# Tuning a minibinder for inosine-5'-monophosphate dehydrogenase

The target is inosine-5'-monophosphate dehydrogenase from Methanomassiliicoccales.

Target sequence: MMERHIARKKVKDIMTKDVITVTPKTDLKTLKELFEKHDFNSFPVVDKGKVVGVVSKLDLLKAFSAGINVSLGRFLKLYSNDISDIMHTATIFVSPEDDVAKAADYMVEFKLRSMPVMEGGQLRGMVSRKDIIGCLMIE

Starting minibinder: SSALAKLARKIVEMLDDGKSQDQVEAFVRKRMGKILKKSDNKPLYRIIQKLLLQYVEDYYDGDDQ

The predicted pose of the binder on its target:
């Protein structure tokens, strides 16, 4: 009974529709400011009108915490000053008409915390693990 | 409300209460075990269990905002 509610939910029912996008050339300072200003854990990365990746707060944290490995962290900081060096290449996405269960399965299988939602080559939104858990909670 | 909805809300409550990672994960596994035993869609609930455990793990890694 309860599982039928999840099985009937579509990605479009839970996704974030008004997404902010960034580019591979967006610098890390600007990315930090976007995370501070907005309550999102990730942004889709768009290059030449195409989604090419996703970048998260964790990706940004890892870039700055590379100082634990001092010599490597120093070189990464010197040469890693935009999103292209920290983003995850987006090859996994869902459509608005996909079941939420499919999005959940992809998140588990590919260890993703969010995914672009695509329709006809166009970015329609982002769906996150937090979106799915929120859906579970409201029954 | 459903058993899964109650579980999801309880997880958030336990995290806010400062329970240890081991405590929360054990609770998730125990309650999902009961749900799985009664479920007619075990593959779906196995996916949900893994998703919930990933959520908990990320919380204690400092990723959950």
């Amino acid at each position: 009974m309860m599982e039928r509610h999840i099985a009937r939910k579509k990605v479009k029912d839970i996704m974030t529709k008004d997404v902010i996008t960034v580019t591979p050339k967006t610098d890390l300072k600007t990315l930090k400011e976007l995370f501070e200003k907005h309550d999102f854990n990730s942004f889709p990365v768009v290059d030449k009108g195409k989604v090419v990746g996703v970048v998260s707060k964790l990706d940004l944290l890892k870039a700055f915490s590379a100082g634990i490995n001092v010599s490597l962290g120093r070189f990464l900081k010197l040469y890693s000053n935009d999103i292209s060096d920290i983003m995850h290449t987006a090859t996994i996405f869902v459509s608005p008409e996909d079941d939420v269960a499919k999005a959940a399965d992809y998140m588990v299988e590919f260890k993703l915390r969010s995914m672009p939602v695509m329709e006809g080559g166009q970015l329609r939104g982002m769906v996150s693990r937090k979106d799915i858990i929120g859906c579970l909670m409201i029954e | 409300s459903s058993a899964l909805a109650k579980l999801a809300r309880k997880i958030v409550e336990m995290l806010d209460d400062g329970k240890s990672q081991d405590q929360v994960e054990a609770f998730v596994r125990k309650r999902m075990g009961k749900i799985l035993k009664k479920s007619d869609n075990k593959p779906l609930y196995r996916i949900i269990q893994k998703l919930l455990l990933q959520y908990v793990e990320d919380y204690y890694d400092g990723d959950d905002q």

Every structure and binding outcome here is a computed prediction, not a measurement.

## 1. S2T+I48L

In the starting binder, our first template, loop residue S2 grazes the target's E139, and I48 in helix 3 grazes its L136. When S2T+I48L is modeled, the complex is stabilized, and this mutant becomes the template.

T2 forms a backbone-to-backbone hydrogen bond with E139, while L48 lightly touches the target's I6, A104 and L136. A tethered terminus or a better hydrophobic fit could be responsible.

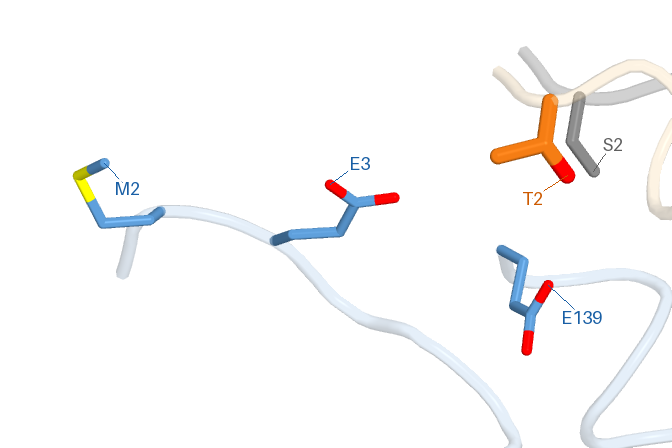
S2T near target M2, E3 and E139, with the old side chain gray, the new one orange and target residues blue. Each close-up shows one of several predicted models, with close polar atoms joined by dashes; the discussion ignores those that don't recur across predictions.

## 2. S1P+D40R

Both swaps fall in binder loops: S1 brushes the target's E139, and D40 has no lasting target contact. When S1P+D40R is introduced, predicted binding improves, and both swaps join the template.

P1 still only brushes E139, and R40 finds no steady partner, so the contacts do not explain the gain.

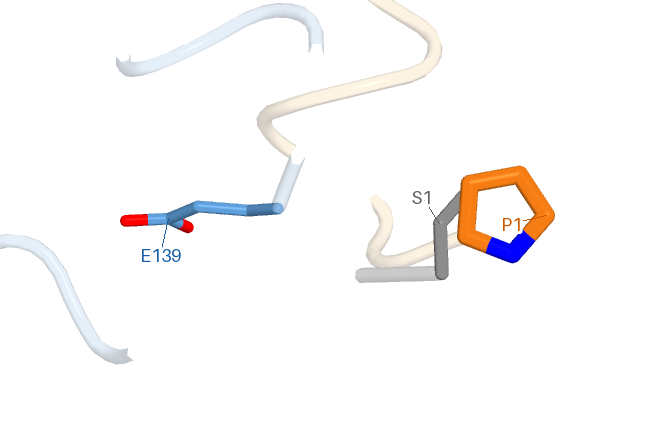
S1P beside target E139.

## 3. L51I+D63S

L51 in helix 3 nestles against the target's M107, V108, R129 and I132. D63, in the binder's tail, forms a salt bridge with target R113. Introducing L51I+D63S lowers predicted affinity, so the template stays.

I51 keeps those neighbors and adds target A104, but S63 lets go of R113, and the binder's Q54 shifts from V108 to R129. The cost may lie in the missing charge pair or in isoleucine's branching close to the backbone.

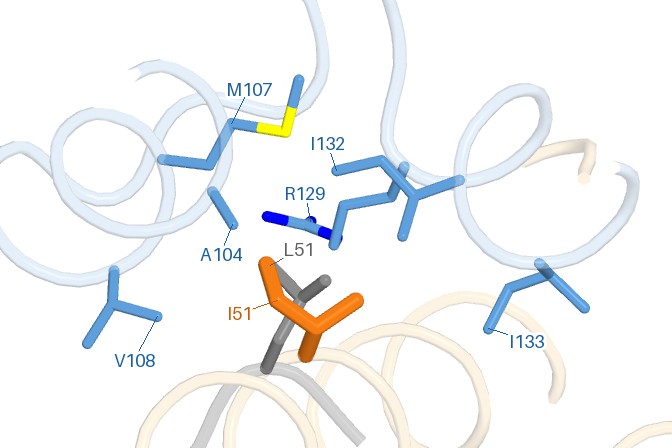
L51I among target A104, M107, V108, R129, I132 and I133.

## 4. A8E+Y55W

A8 in helix 1 sits against the target's L136 and M137, and Y55 in helix 3 rests on its I133. The predicted verdict on A8E+Y55W is a large loss.

The mutant cannot be placed reliably on the target. Glutamate probably pushes a charge into a tight, greasy spot, though tryptophan's bulk may also interfere.

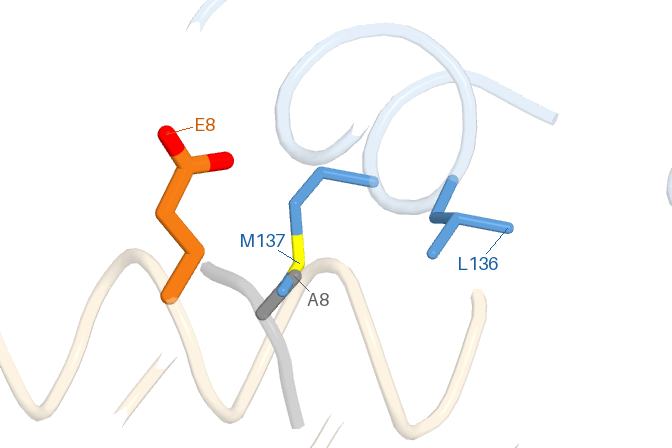
A8E beside target L136 and M137.

## 5. R9K+D64P

R9 in helix 1 lies against the target's M137 and hydrogen-bonds to its backbone. Tail residue D64 makes a backbone hydrogen bond to target N41 and a salt bridge with target K57. R9K+D64P appears inconsequential for predicted binding, and the template stands.

Those polar links disappear, but K9 still touches M137, and P64 settles against the target's K57 and L58. New packing may offset the lost bonds.

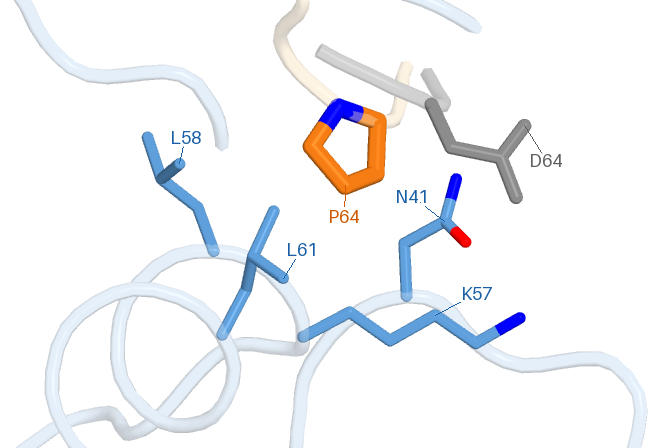
D64P near target N41, K57, L58 and L61.

## 6. T2Y+R9Y

The binder's T2 and R9 hydrogen-bond to the target backbone at E139 and M137, respectively. After T2Y+R9Y, the binder is expected to show a large loss in affinity.

The tyrosines touch the same partners without either hydrogen bond, and binder L48 leaves target L136. Since mutant 5 tolerates losing R9's bond, ring bulk or the change at position 2 seems a likelier cause.

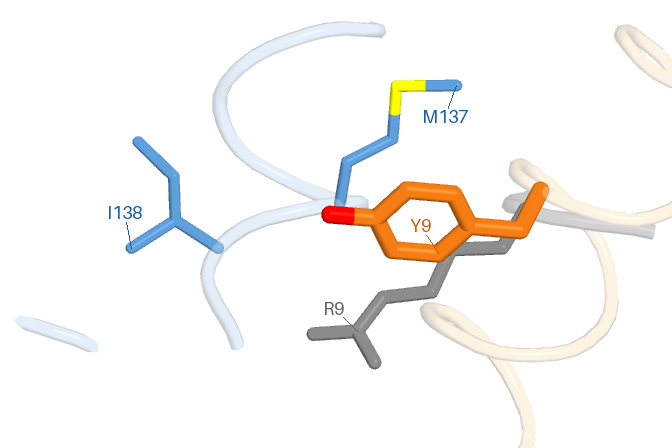
R9Y beside target M137 and I138.

## 7. Q54D+D63I

Q54 in helix 3 touches the target's V108 and hydrogen-bonds to its backbone, while D63 pairs with target R113. When Q54D+D63I is modeled, the complex is stabilized, giving a new template.

D54 only skims the target's V108 and R129. I63 lies against target L58 and R113, and binder L51 picks up target A104. Hydrophobic packing in the tail may be worth more than the old salt bridge, although neither swap is tested alone.

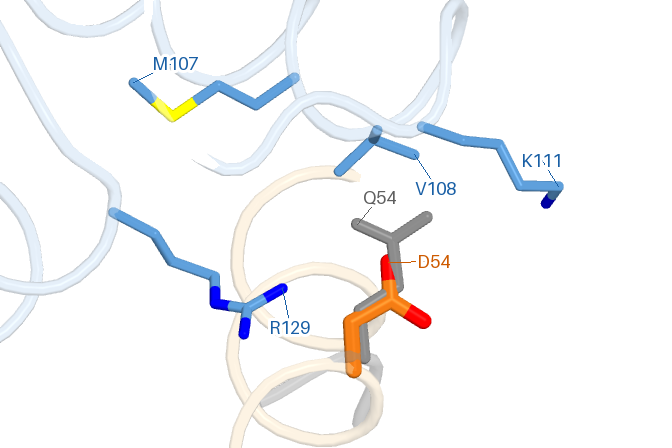
Q54D near target M107, V108, K111 and R129.

## 8. I47Y+L51Y

On helix 3, I47 rests on the target's A104 and D105, and L51 sits among its A104, M107, V108, R129 and I132. When I47Y+L51Y enters the template, predicted binding is greatly weakened.

No trustworthy bound arrangement emerges. Two aromatic rings a turn apart may keep the helix from seating.

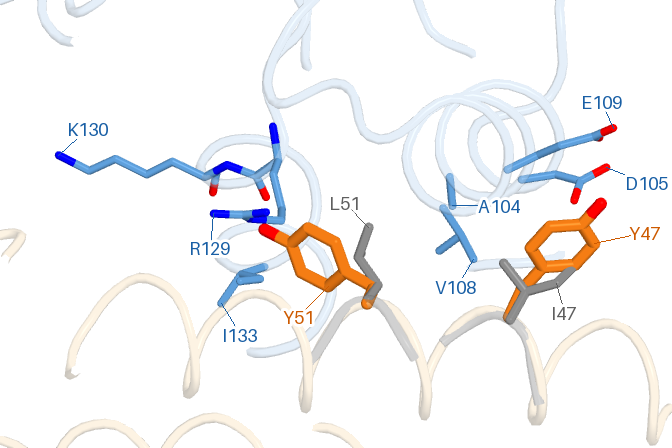
I47Y+L51Y overlaid on the template's pose, near target A104, D105, V108, R129 and I133.

## 9. L48H+L51M

The binder's L48 leans on target L136, a turn away from L51 and its pocket around target M107 and I132. Introducing L48H+L51M sharply lowers predicted affinity.

The binder's position becomes uncertain. Histidine may be too polar for this patch, and flexible methionine may fill the pocket less snugly than leucine.

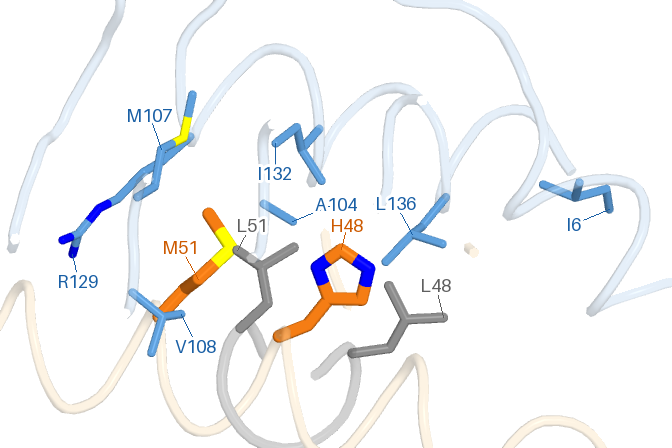
L48H+L51M among target I6, A104, M107, V108, R129, I132 and L136.

## 10. Y45D+Y55K

In helix 3, Y45 just reaches the target's H5, while Y55 lies across its R129 and I133. For Y45D+Y55K, the computed verdict is a heavy loss.

There is no dependable complex to inspect. Lysine would replace a broad ring with a positive charge beside R129, a plausible penalty, and aspartate could weaken the helix itself.

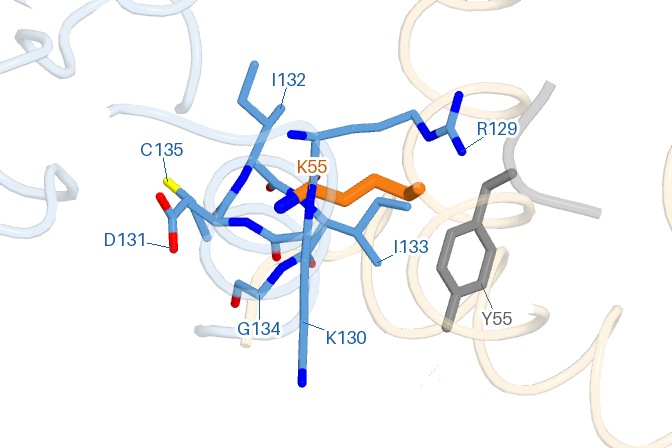
Y55K overlaid on the template's pose, near target R129, K130 and I133.

## 11. I47Y+L52W

The binder's I47 contacts target A104 and D105, and L52, further along helix 3, contacts target I133. I47Y+L52W appears highly detrimental to predicted binding.

The prediction settles on no clear binding mode. Both swaps enlarge side chains already touching the target, which suggests crowding. I47Y also features in mutant 8, but is never isolated.

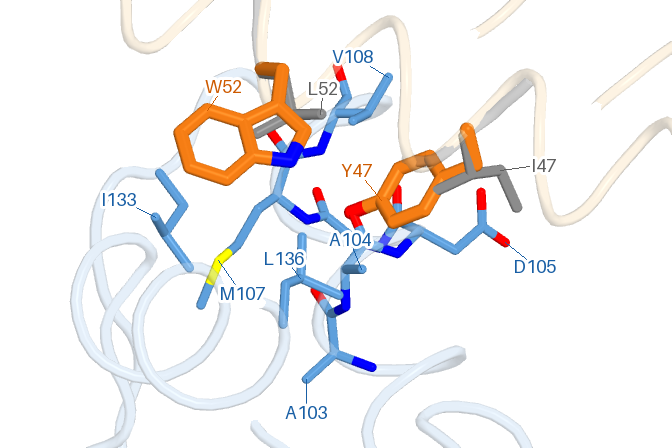
I47Y+L52W overlaid on the template's pose, near target A104, D105, I133 and L136.

## 12. P1L+L4A

The binder's P1 grazes target E139, and L4 in helix 1 presses on target L136. After P1L+L4A, the binder is expected to lose affinity relative to the template.

L1 and A4 make only glancing contacts. In helix 3, L48 loses target L136 and L51 loses target A104. Trimming L4 may loosen the hydrophobic cluster that the two helices share.

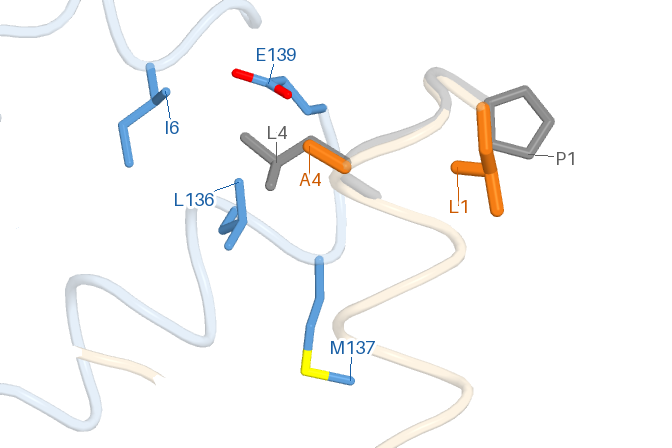
P1L+L4A near target I6, L136, M137 and E139.

## 13. D64E+Q65D

At the binder's tip, D64 pairs with target K57, and Q65 hydrogen-bonds to target R129. When D64E+Q65D is modeled, the complex is essentially unaffected, so the template is kept.

E64 preserves the salt bridge. D65 forms another with R129, plus a backbone hydrogen bond to target N41. An extra charge pair may earn little at a chain end, where water competes for it.

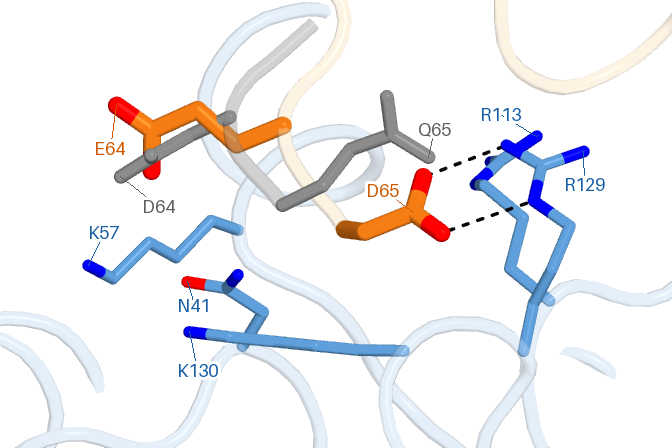
D64E+Q65D near target N41, K57, R113, R129 and K130.

## 14. A8S+L51D

The binder's A8 tucks against target L136 and M137, while L51 occupies the pocket lined by target M107, V108 and I132. With A8S+L51D in the template, predicted binding is much weaker.

The mutant has no convincing docked position. Burying aspartate among nonpolar groups is probably costly, even with target R129 nearby, and serine adds polarity to a second greasy contact.

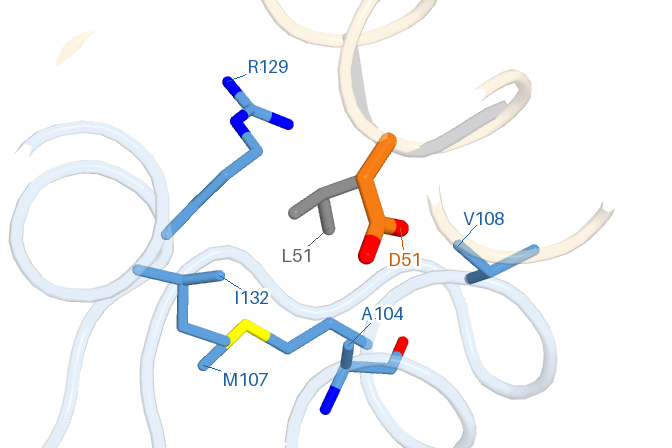
L51D overlaid on the template's pose, among target A104, M107, V108, R129 and I132.

## 15. D54E+D64N

The binder's D54 skims target V108 and R129, and D64 holds its salt bridge to target K57. Introducing D54E+D64N lowers predicted affinity steeply.

E54 gains salt bridges with target K111 and R129, but binder L51 slips from target M107 and V108 toward I133. Neutral N64 gives up K57 and merely brushes target N41. The longer acid may pull helix 3 out of place just as the tail loses an anchor.

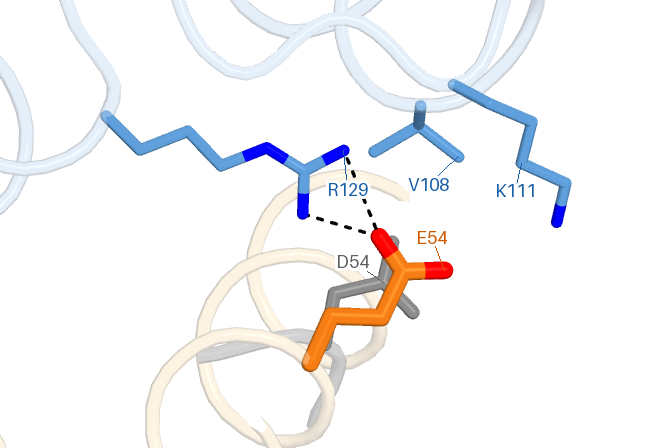
D54E near target V108, K111 and R129.

## 16. P1V+L51F

The binder's P1 lightly touches target E139, and L51 contacts target A104, M107, V108, R129 and I132. The verdict on P1V+L51F is a large predicted loss.

V1 behaves much like proline. F51 trades M107 and V108 for target I133, while the binder's L44, L48 and L52 all lose packing. The ring seems too large to sit where leucine does.

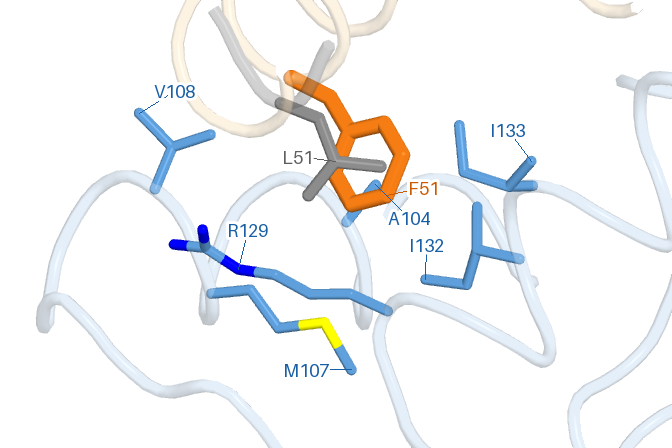
L51F among target A104, M107, V108, R129, I132 and I133.

## 17. T2S+L48I

These swaps reverse mutant 1. In the current template, T2 has no steady target partner, and L48 rests on target L136. T2S+L48I appears to make little difference to predicted binding, so T2 and L48 stay.

S2 forms a backbone hydrogen bond with target E139, and I48 keeps the L136 contact. The earlier benefit may depend on the surrounding sequence.

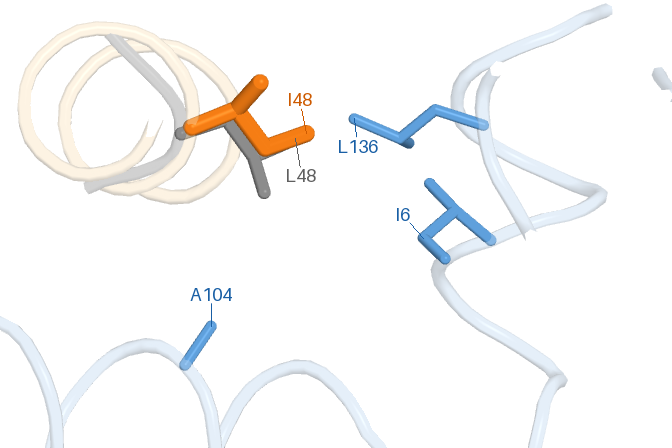
L48I near target I6, A104 and L136.

## 18. P1N+I63Y

The binder's P1 grazes target E139, while I63 lies against target L58 and R113. After P1N+I63Y, the binder is predicted to have lower affinity than the template.

N1 gains a backbone hydrogen bond to E139 and Y63 keeps isoleucine's partners, but binder Q65 loses its hydrogen bond to target R129. The larger ring may displace the tail.

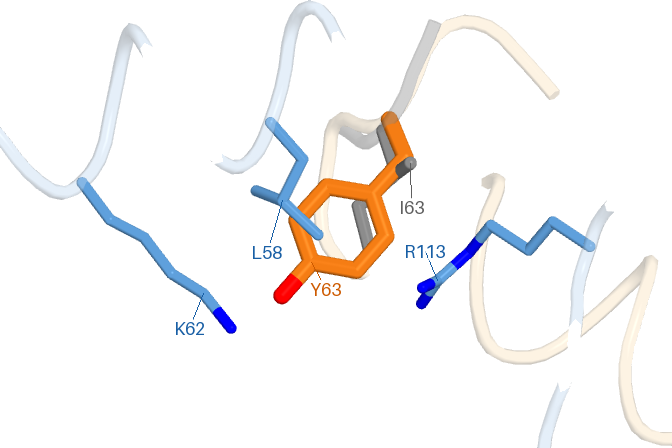
I63Y near target L58, K62 and R113.

## What this target wants

The best design is mutant 7, carrying S1P+S2T+D40R+I48L+Q54D+D63I. It is predicted to bind far better than the start, with a confidently modeled interface.

Final sequence: PTALAKLARKIVEMLDDGKSQDQVEAFVRKRMGKILKKSRNKPLYRILQKLLLDYVEDYYDGIDQ

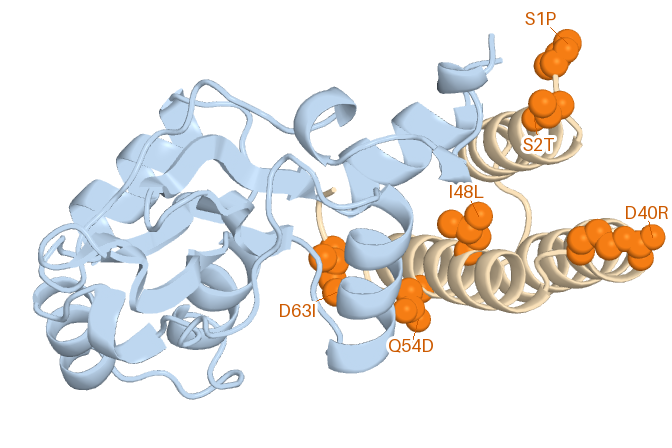
The final complex, with the target pale blue, the binder pale orange and side chains changed from the start as orange spheres.

The predictions favor a close-fitting hydrophobic face built from two helices. On helix 1, L4, A5, A8 and V12 cover the target's L136 and M137, with arginine or lysine at position 9. On helix 3, aliphatic L44, I47, L48, L51 and L52 carry the packing, alongside aromatic Y55. Leucine looks especially suited to position 51: every mutant replacing it fares worse, though each carries a second swap.

Around that face, the predictions favor acids near the target's basic residues: binder D58 pairs with target R113 and R129, and binder D64 with target K57, although position 64 also tolerates glutamate or proline. A short aspartate at 54 together with isoleucine at 63 does well.

The changes to avoid appear to be charged or polar residues at binder positions 8, 48, 51 and 55, bigger rings in the packed face, and a trimmed L4. Extra salt bridges bring no predicted gain in these mutants, so preserving the hydrophobic fit comes first.